# Mutations in a minibinder against phosphoribosyl-ATP pyrophosphatase

The target was phosphoribosyl-ATP pyrophosphatase from Alkalilimnicola ehrlichii.

Target sequence: MSEQRDILKALAEVLEERRQADPATSYVAKLHHKGLDAILKKVGEEATEAVVAAKGGDRSQVIYETADLWFHSLIMLSACDAGPDDVLAELERRFGLSGIDEKAARNGQ

Starting binder sequence: SEFAGLSDDEVARIVAAIAREMIEEAKRNGESASAFHRRARRTIASLGLSDRRLREGLRVVKFQVMLNGNPDAAEQFARDQ

Structure prediction before any mutation:
Amino acid sequence: MSEQRDILKALAEVLEERRQADPATSYVAKLHHKGLDAILKKVGEEATEAVVAAKGGDRSQVIYETADLWFHSLIMLSACDAGPDDVLAELERRFGLSGIDEKAARNGQ
Amino acid sequence: SEFAGLSDDEVARIVAAIAREMIEEAKRNGESASAFHRRARRTIASLGLSDRRLREGLRVVKFQVMLNGNPDAAEQFARDQ
Repeated sequence: MSEQRDILKALAEVLEERRQADPATSYVAKLHHKGLDAILKKVGEEATEAVVAAKGGDRSQVIYETADLWFHSLIMLSACDAGPDDVLAELERRFGLSGIDEKAARNGQ
Repeated sequence: SEFAGLSDDEVARIVAAIAREMIEEAKRNGESASAFHRRARRTIASLGLSDRRLREGLRVVKFQVMLNGNPDAAEQFARDQ
């Protein structure tokens, strides 16, 4: 049995720990200290940068800006007492119970 | 340079390790955000990386600072990008 690393979960756990750090010495703690509006401003800025990067057609820049967007989105989720597992569960629910449920039932694990 | 034979992933891992050590040293020594930012840029620039890898390396440093470092330093790296 192999264990698959979940980078989103690992990152979210670190970001949650940093929430309690000193705002004078931690960027993550400072964003939480400033409050939700500051966090949301960063999310909006990074989303705009990702859109601009995609329009420019630079694959490396799209990946970079999307990573920054995801980073700040995880901080936003933390501020709302949520995490990446909550989002993944919602996506799994929407993806299709008929397709997933049939495959899971056939594999009978 | 000594990095020419390495993959982009290998270079990123090395830069991340350098960044983590620089952040810990900054904490131990009470280094200001602007002094840290200058030292970090000099250190990464001294590696002899191509222009592309230098840009990517500084993105790795910014990430490490956002994760583990001083907010004023994080803002200074953000302005560079």

All structures and outcomes below were predicted computationally and have not been tested by experiment.

## p.Ala35Asp + p.Met66Tyr + p.Asn70Pro

The mutant's predicted affinity rose above that of the starting design, making it the incumbent. In binder helix 3, Tyr66 kept methionine's contacts with target Tyr27 and Phe71 and also reached His72, plausibly because a ring suited these aromatic neighbors. In the following loop, Asn70 had only grazed target Ala24 and Thr25, whereas the more rigid Pro70 rested against Thr25. Position 35, in helix 2, made no lasting contact either way. No single mutation could be credited.

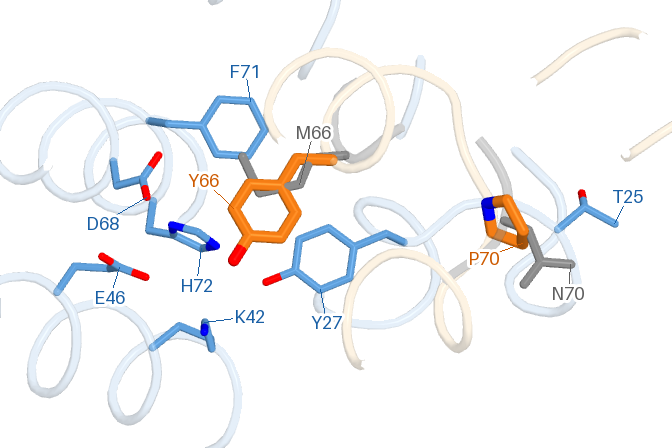
Close-up of p.Met66Tyr + p.Asn70Pro, with old side chains in gray, new ones in orange and target residues, including Thr25, Tyr27, Phe71 and His72, in blue. In every panel, a dashed line is a polar contact in that particular model; some don't hold up in repeat predictions, and the text doesn't count them.

## p.Lys62Leu + p.Leu67Phe + p.Pro71Leu

For target binding, this combination was predicted to be strongly detrimental, and the mutant could not be placed reliably. In the incumbent, Lys62 hydrogen-bonded to target Tyr64 and formed a salt bridge with Asp68, neither of which a leucine side chain can do. Binder Leu67 lay against target Val14, while Pro71, in helix 4, nestled against Thr25, Ser26, Tyr27 and Lys30. Larger residues may have crowded both sites.

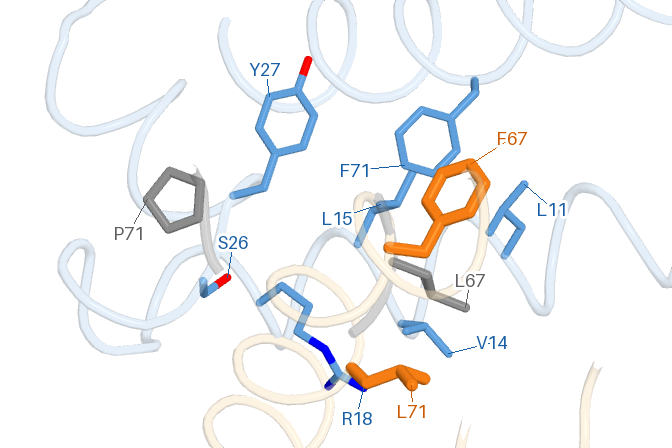
p.Leu67Phe + p.Pro71Leu overlaid on the incumbent's pose, near target Val14, Arg18 and Tyr27.

## p.Arg59Ala + p.Lys62Ile + p.Gly69Ala

Benchmarked against the incumbent, this mutant ranked far lower for predicted binding, with no dependable pose. Arg59, in binder helix 3, had hydrogen-bonded to target Ser60 and Gln61 and leaned on Tyr64. Alanine and isoleucine stripped the polar groups from positions 59 and 62. The loop residue Gly69 had made a backbone-to-backbone hydrogen bond with target Tyr27, in a geometry that alanine may have strained.

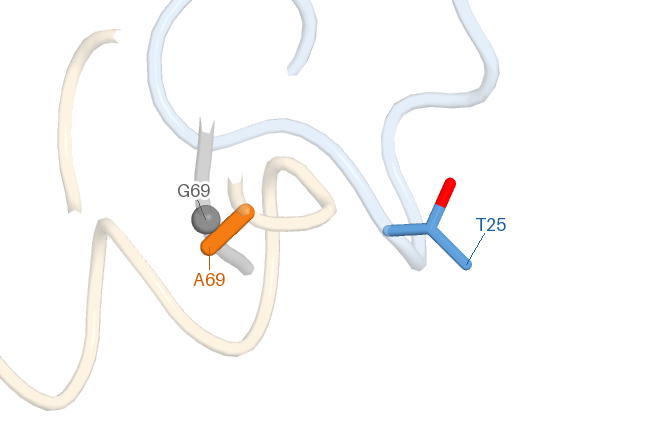
p.Gly69Ala overlaid on the incumbent's pose, beside target Thr25.

## p.Arg59Gln + p.Glu75Asn

This mutant's affinity was predicted to sink far below the incumbent's. The shorter, neutral Gln59 still touched target Tyr64 but lost the hydrogen bonds to Ser60 and Gln61. Position 75, in helix 4, merely went from brushing target Lys34 to brushing Tyr27. Binder Lys62 also lost its bond to Tyr64, and Leu67 its contact with Val14, suggesting a loosening along helix 3.

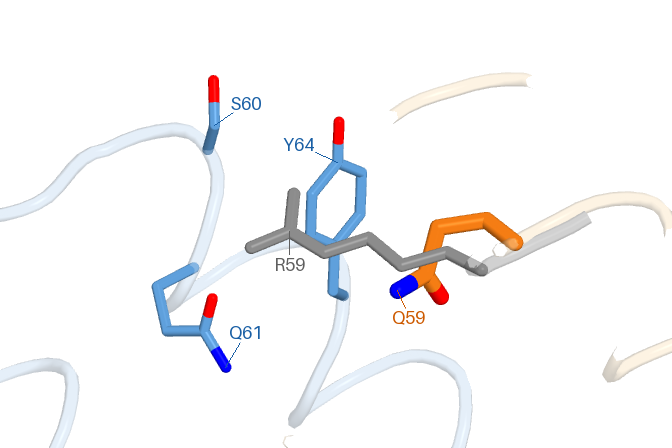
p.Arg59Gln with target Ser60, Gln61 and Tyr64.

## p.Phe63Tyr + p.Leu67Met + p.Ala74Thr

As far as binding went, these mutations were predicted to be severely harmful, and the pose was uncertain. Phe63, in binder helix 3, had sat against target Leu11 and Phe71, a nonpolar patch where an added hydroxyl may have been unwelcome. Flexible methionine replaced the leucine beside target Val14, and branched threonine replaced the small helix 4 alanine against Tyr27. Their individual effects were unresolved.

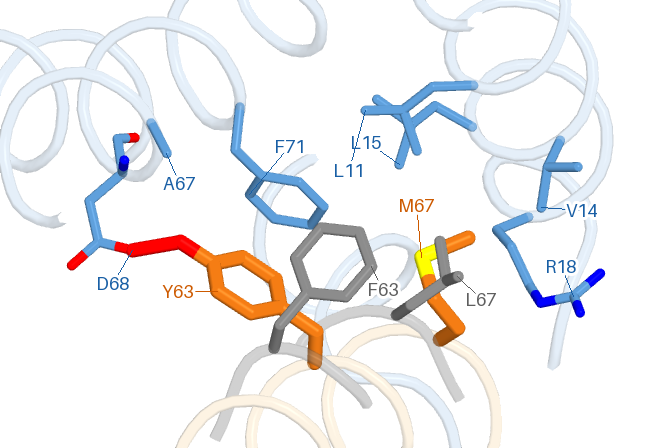
p.Phe63Tyr + p.Leu67Met near target Leu11, Val14 and Phe71.

## p.Lys62Arg + p.Phe63Leu + p.Tyr66Arg

Compared with the incumbent, this mutant ranked much lower for computed binding and had no trustworthy placement. Arg62 conserved the positive charge that had paired with target Asp68. However, the binder gave up both rings that had met target Phe71, with a smaller leucine at 63 and a charged arginine at 66. Losing that aromatic packing was a plausible cause.

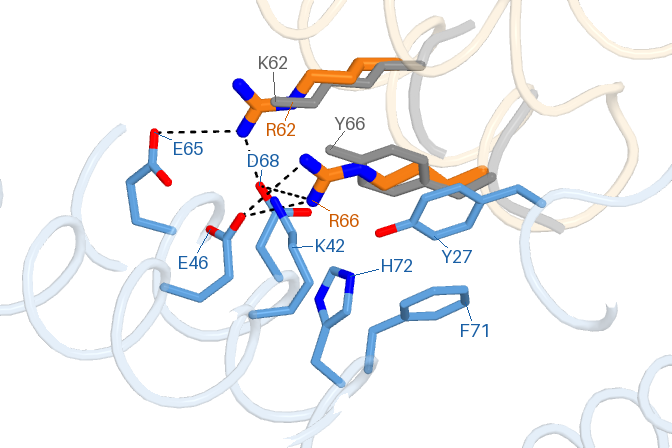
p.Lys62Arg + p.Tyr66Arg near target Tyr27, Asp68, Phe71 and His72.

## p.Phe63Asp + p.Gln81Leu

Predicted affinity fell far below the incumbent's, and the mutant's position on the target was unresolved. The binder's terminal Gln81 had made no stable contact, so p.Phe63Asp was the likelier cause. It replaced the ring against target Leu11 and Phe71 with a short carboxylate, which is costly to bury and may also have been repelled by target Asp68.

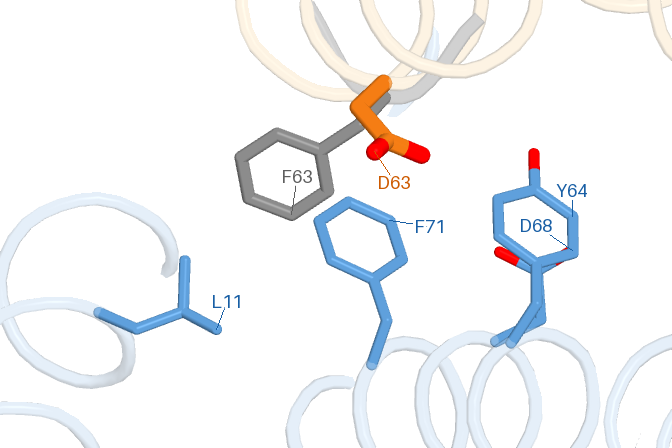
p.Phe63Asp with target Leu11, Tyr64, Asp68 and Phe71.

## p.Arg59Ile + p.Pro71Trp + p.Ala78Asp

The modelled effect on binding was strongly detrimental, and no reliable complex emerged. Isoleucine could not reproduce Arg59's hydrogen bonds to target Ser60 and Gln61. Tryptophan may have been too large for the niche that Pro71 occupied beside target Tyr27 and Lys30. Ala78, in helix 4, had only skimmed target Lys42, and a potentially complementary charge there did not rescue the mutant.

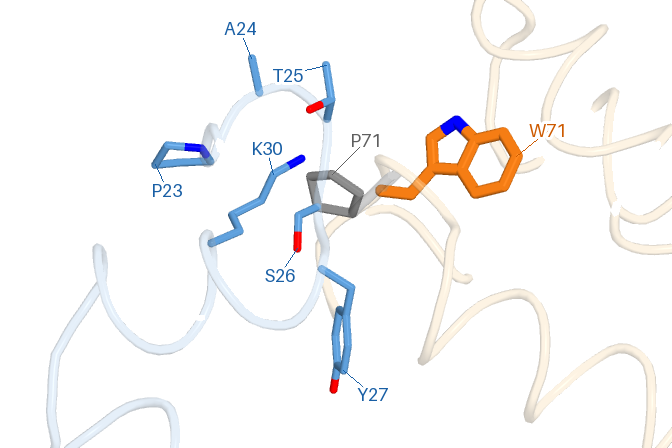
p.Pro71Trp near target Thr25, Ser26, Tyr27 and Lys30.

## p.Glu56Thr + p.Tyr66Trp + p.Pro70Thr

Set against the incumbent, this mutant ranked lower for predicted binding. In helix 3, Thr56 contacted target Tyr64, whereas glutamate had only grazed Ser60. Trp66 kept tyrosine's partners and added target Asp68, and Thr70 still met Thr25. These additions did not explain the decline. The loss of binder Arg59's hydrogen bond to Ser60, or of proline's rigidity, may have outweighed them.

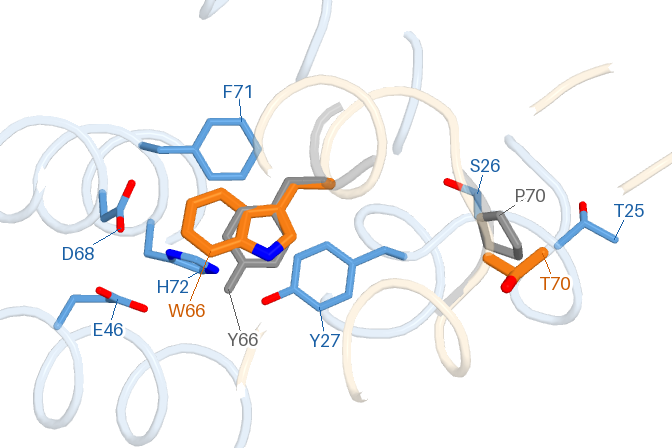
p.Tyr66Trp + p.Pro70Thr with target Thr25, Tyr27, Asp68, Phe71 and His72.

## p.Arg59Gln + p.Lys62Leu + p.Leu67Tyr

The mutant's expected affinity dropped far below the incumbent's, and its binding mode was uncertain. The binder lost the positive side chains that had engaged target Ser60, Gln61, Tyr64 and Asp68. A bulky phenol also replaced Leu67, which had contacted target Val14 while its backbone hydrogen-bonded to Arg18. Either disturbance could have contributed.

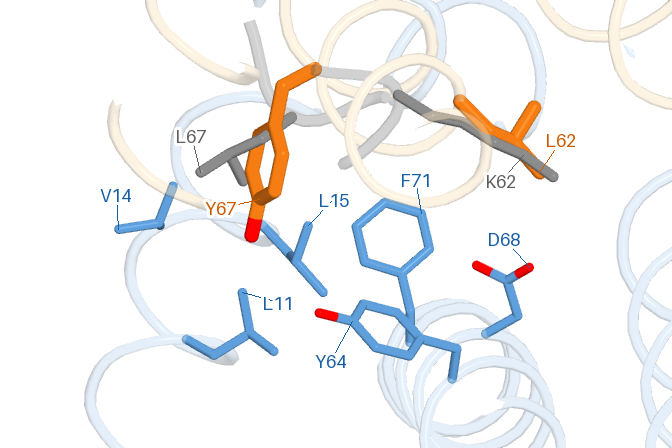
p.Lys62Leu + p.Leu67Tyr near target Val14, Tyr64, Asp68 and Phe71.

## p.Tyr66Leu + p.Pro71Trp + p.Ala74Trp

For binding, this set was predicted to be highly unfavorable, leaving no credible pose. All of the replaced residues had touched target Tyr27. Leucine offered less surface than Tyr66, while tryptophans took the places of compact Pro71 and Ala74. The added bulk probably prevented helix 4 from approaching the target closely.

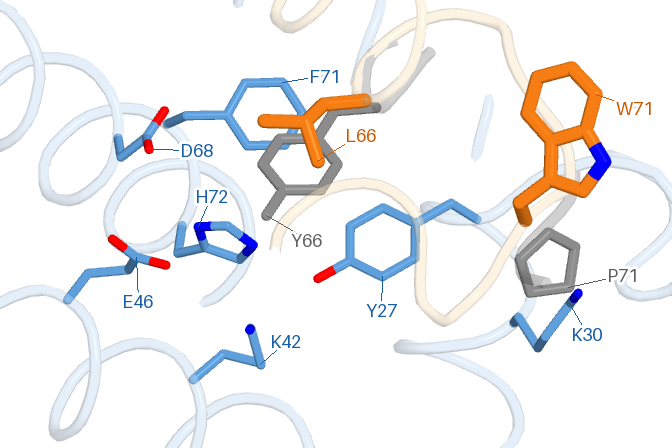
p.Tyr66Leu + p.Pro71Trp near target Tyr27, Lys30, Phe71 and His72.

## p.Arg59Glu + p.Lys62Gln + p.Tyr66Arg

Relative to the incumbent, this mutant ranked far lower for modelled binding and could not be positioned with confidence. Glu59 reversed the charge beside target Ser60 and Gln61, and neutral Gln62 could not form the salt bridge to Asp68. Arg66 put a charge where a ring had met target Tyr27, Phe71 and His72. Polar and aromatic contacts were thus probably compromised together.

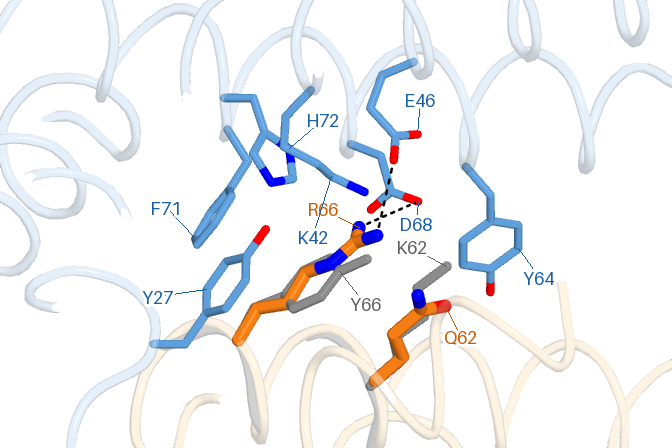
p.Lys62Gln + p.Tyr66Arg near target Tyr27, Tyr64, Asp68 and Phe71.

## p.Arg59Ile + p.Pro70Asn

Predicted affinity fell below the incumbent's. Ile59 stayed against target Tyr64 without arginine's hydrogen bonds, and the restored Asn70 maintained contact with Thr25. Binder Lys62 lost its bond to Tyr64, while Glu56 began both bonding to and resting on that residue. This rearrangement may have compensated in part, since the decline was smaller than with p.Arg59Gln + p.Glu75Asn.

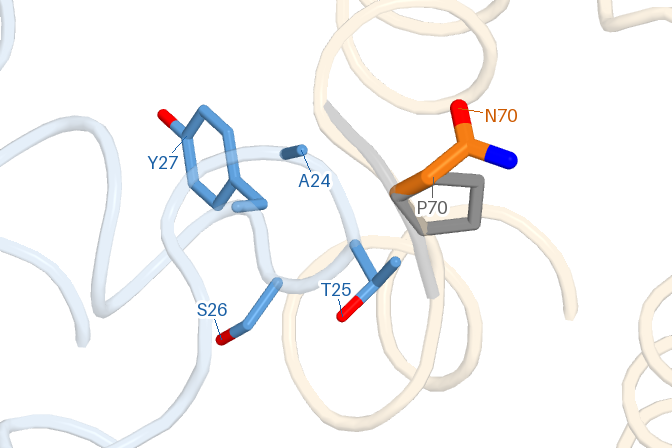
p.Pro70Asn with target Ala24, Thr25, Ser26 and Tyr27.

## p.Ala17Glu + p.Lys27Leu + p.Gln64His

As far as target binding went, these mutations were predicted to be beneficial, and the mutant became the incumbent. Binder positions 17, in helix 1, and 64, in helix 3, had no persistent target contact before or after. Leu27, also in helix 1, only brushed target Thr25, as lysine had. The contacts did not account for the gain, though an effect on the binder's own fold was possible.

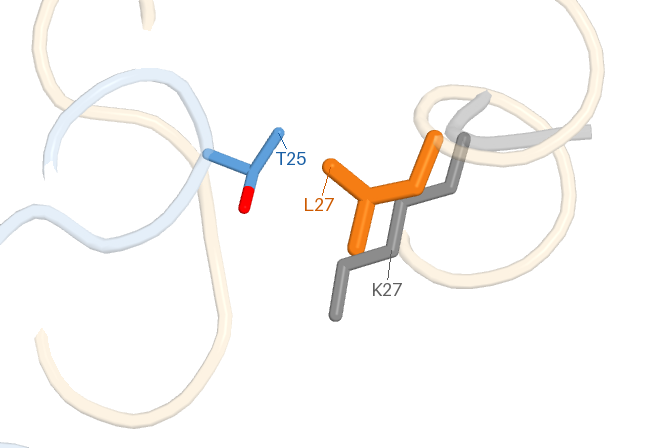
p.Lys27Leu beside target Thr25.

## p.Ala33Gly + p.Asp80Leu

Benchmarked against the new incumbent, this mutant ranked higher for predicted binding and replaced it. Position 33, in helix 2, still made no steady contact. In the binder's tail, Leu80 made a backbone hydrogen bond to target Tyr64, where aspartate had been unengaged. Binder Arg55 and the backbone of Gln81 gained hydrogen bonds to target Gln61, and Leu27 settled against Thr25. Removing a negative charge may have let the tail approach, although neither mutation was tested alone.

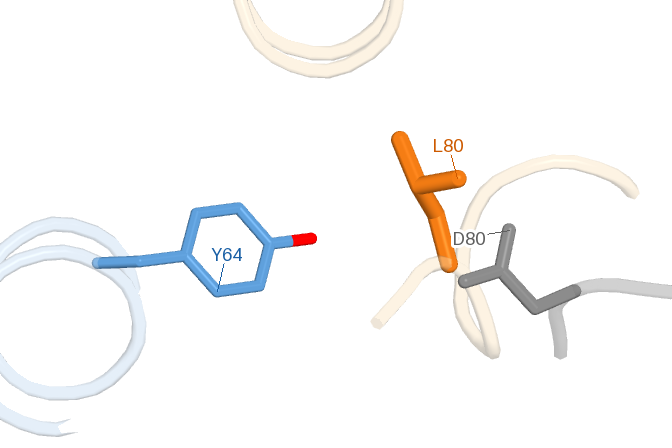
p.Asp80Leu beside target Tyr64, with the previous binder overlaid on the new pose.

## p.Phe63Tyr + p.Asn68Asp + p.Pro71Thr

This mutant's computed affinity sank far below the incumbent's. Tyr63 hydrogen-bonded to target Asp68 and kept Phe71 but left Leu11. At the end of helix 3, binder Asp68 turned asparagine's hydrogen bond with target Arg18 into a salt bridge, and Leu67 gained contact with Phe71. Thr71 exchanged target Thr25 for Ala24. Meanwhile, binder Gly69 lost its backbone bond to Tyr27, Pro70 left Thr25, and Arg59 released Ser60. The new polar contacts apparently could not offset a displaced loop.

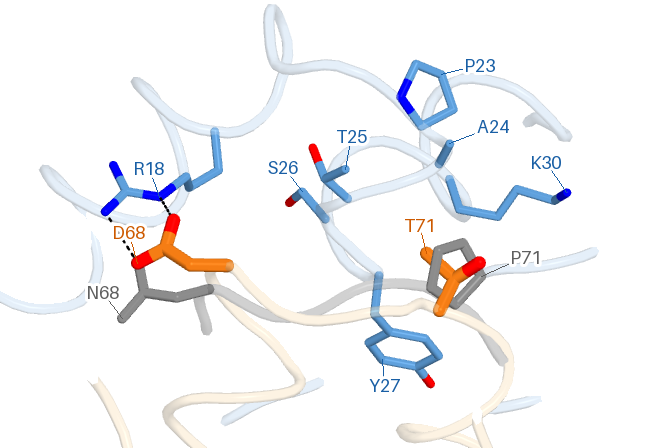
p.Asn68Asp + p.Pro71Thr with target Arg18, Ala24, Tyr27 and Lys30.

## p.Lys62Leu + p.Gly69Trp + p.Leu80Met

The predicted effect on binding was severely detrimental, and the pose was unreliable. Leu62 again removed the amine that had engaged target Tyr64 and Asp68. Tryptophan probably fitted poorly where Gly69 had brought the binder's backbone up to target Tyr27. Methionine at 80 seemed the mildest change, because leucine had bonded to Tyr64 through its backbone.

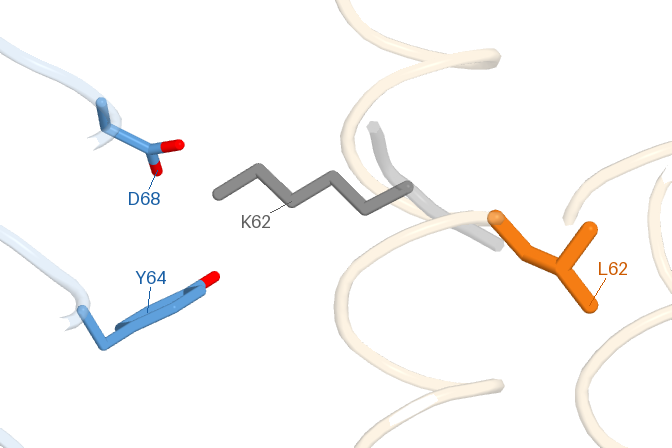
p.Lys62Leu overlaid on the incumbent's pose, with target Tyr64 and Asp68.

## p.Lys62Arg + p.Phe63Trp + p.Pro71Phe

Against the incumbent, this mutant ranked far lower for predicted binding. Arg62 formed salt bridges with target Glu65 and Asp68 but lacked the bond to Tyr64. Trp63 retained Leu11 and Phe71, and Tyr66 gained a hydrogen bond to target Glu46. The phenylalanine at binder position 71 kept Tyr27 and Lys30 but traded Thr25 and Ser26 for Leu31 and Lys34. Binder Arg55, Arg59 and Leu80 lost their bonds to Gln61, Ser60 and Tyr64, respectively, suggesting that the larger side chains had shifted the binder.

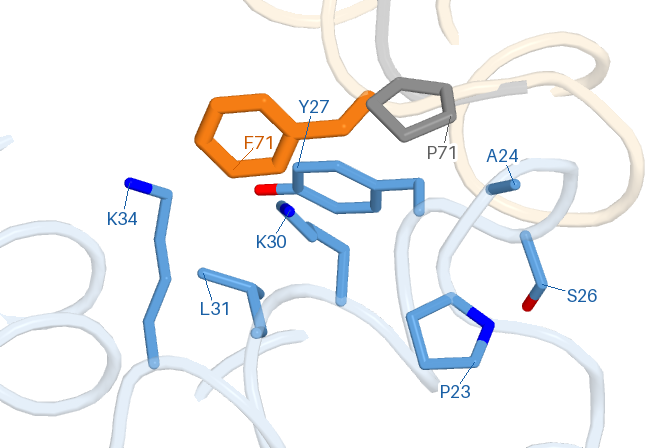
p.Pro71Phe with target Tyr27, Lys30, Leu31 and Lys34.

## Final design and target preferences

The best design carried p.Ala17Glu + p.Lys27Leu + p.Ala33Gly + p.Ala35Asp + p.Gln64His + p.Met66Tyr + p.Asn70Pro + p.Asp80Leu. Its predicted binding ranked far above that of the starting design, and its interface was modelled with confidence.

Final binder sequence: SEFAGLSDDEVARIVAEIAREMIEEALRNGESGSDFHRRARRTIASLGLSDRRLREGLRVVKFHVYLNGPPDAAEQFARLQ

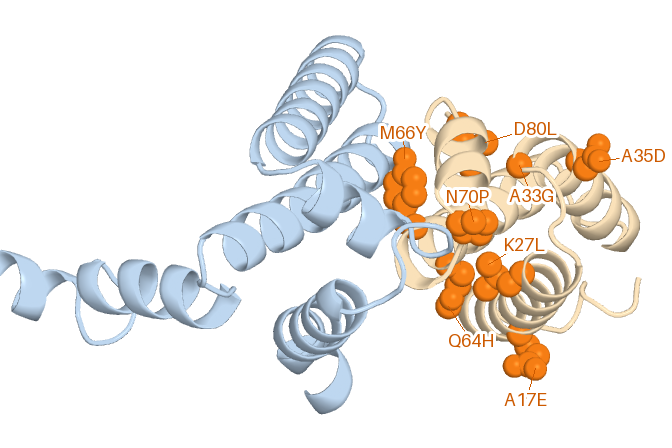
The final complex, with the target in pale blue, the binder in pale orange and side chains that differ from the start as orange spheres.

The predictions favored a nonpolar and aromatic center, with binder Phe63 against target Leu11 and Phe71, Tyr66 against Tyr27, Phe71 and His72, and Leu67 against Val14. Beside it they favored long, positive hydrogen-bond donors: Arg55 and Arg59 at target Gln61, with Arg59 also reaching Ser60, and Lys62 at Tyr64 and Asp68. A tail with uncharged Leu80 added backbone bonds to the same region.

Around target Thr25 and Tyr27, the predictions favored compact residues, namely binder Gly69, Pro70, Pro71 and Ala74, with neighboring Asn68 bonding to target Arg18. They disfavored mutants that removed the positive side chains at 59 or 62, put charge at 63 or 66, or added bulk at 67, 69, 71 or 74. New contacts did not make up for disrupting established ones. Because mutations were always combined, these preferences for individual positions remained inferences.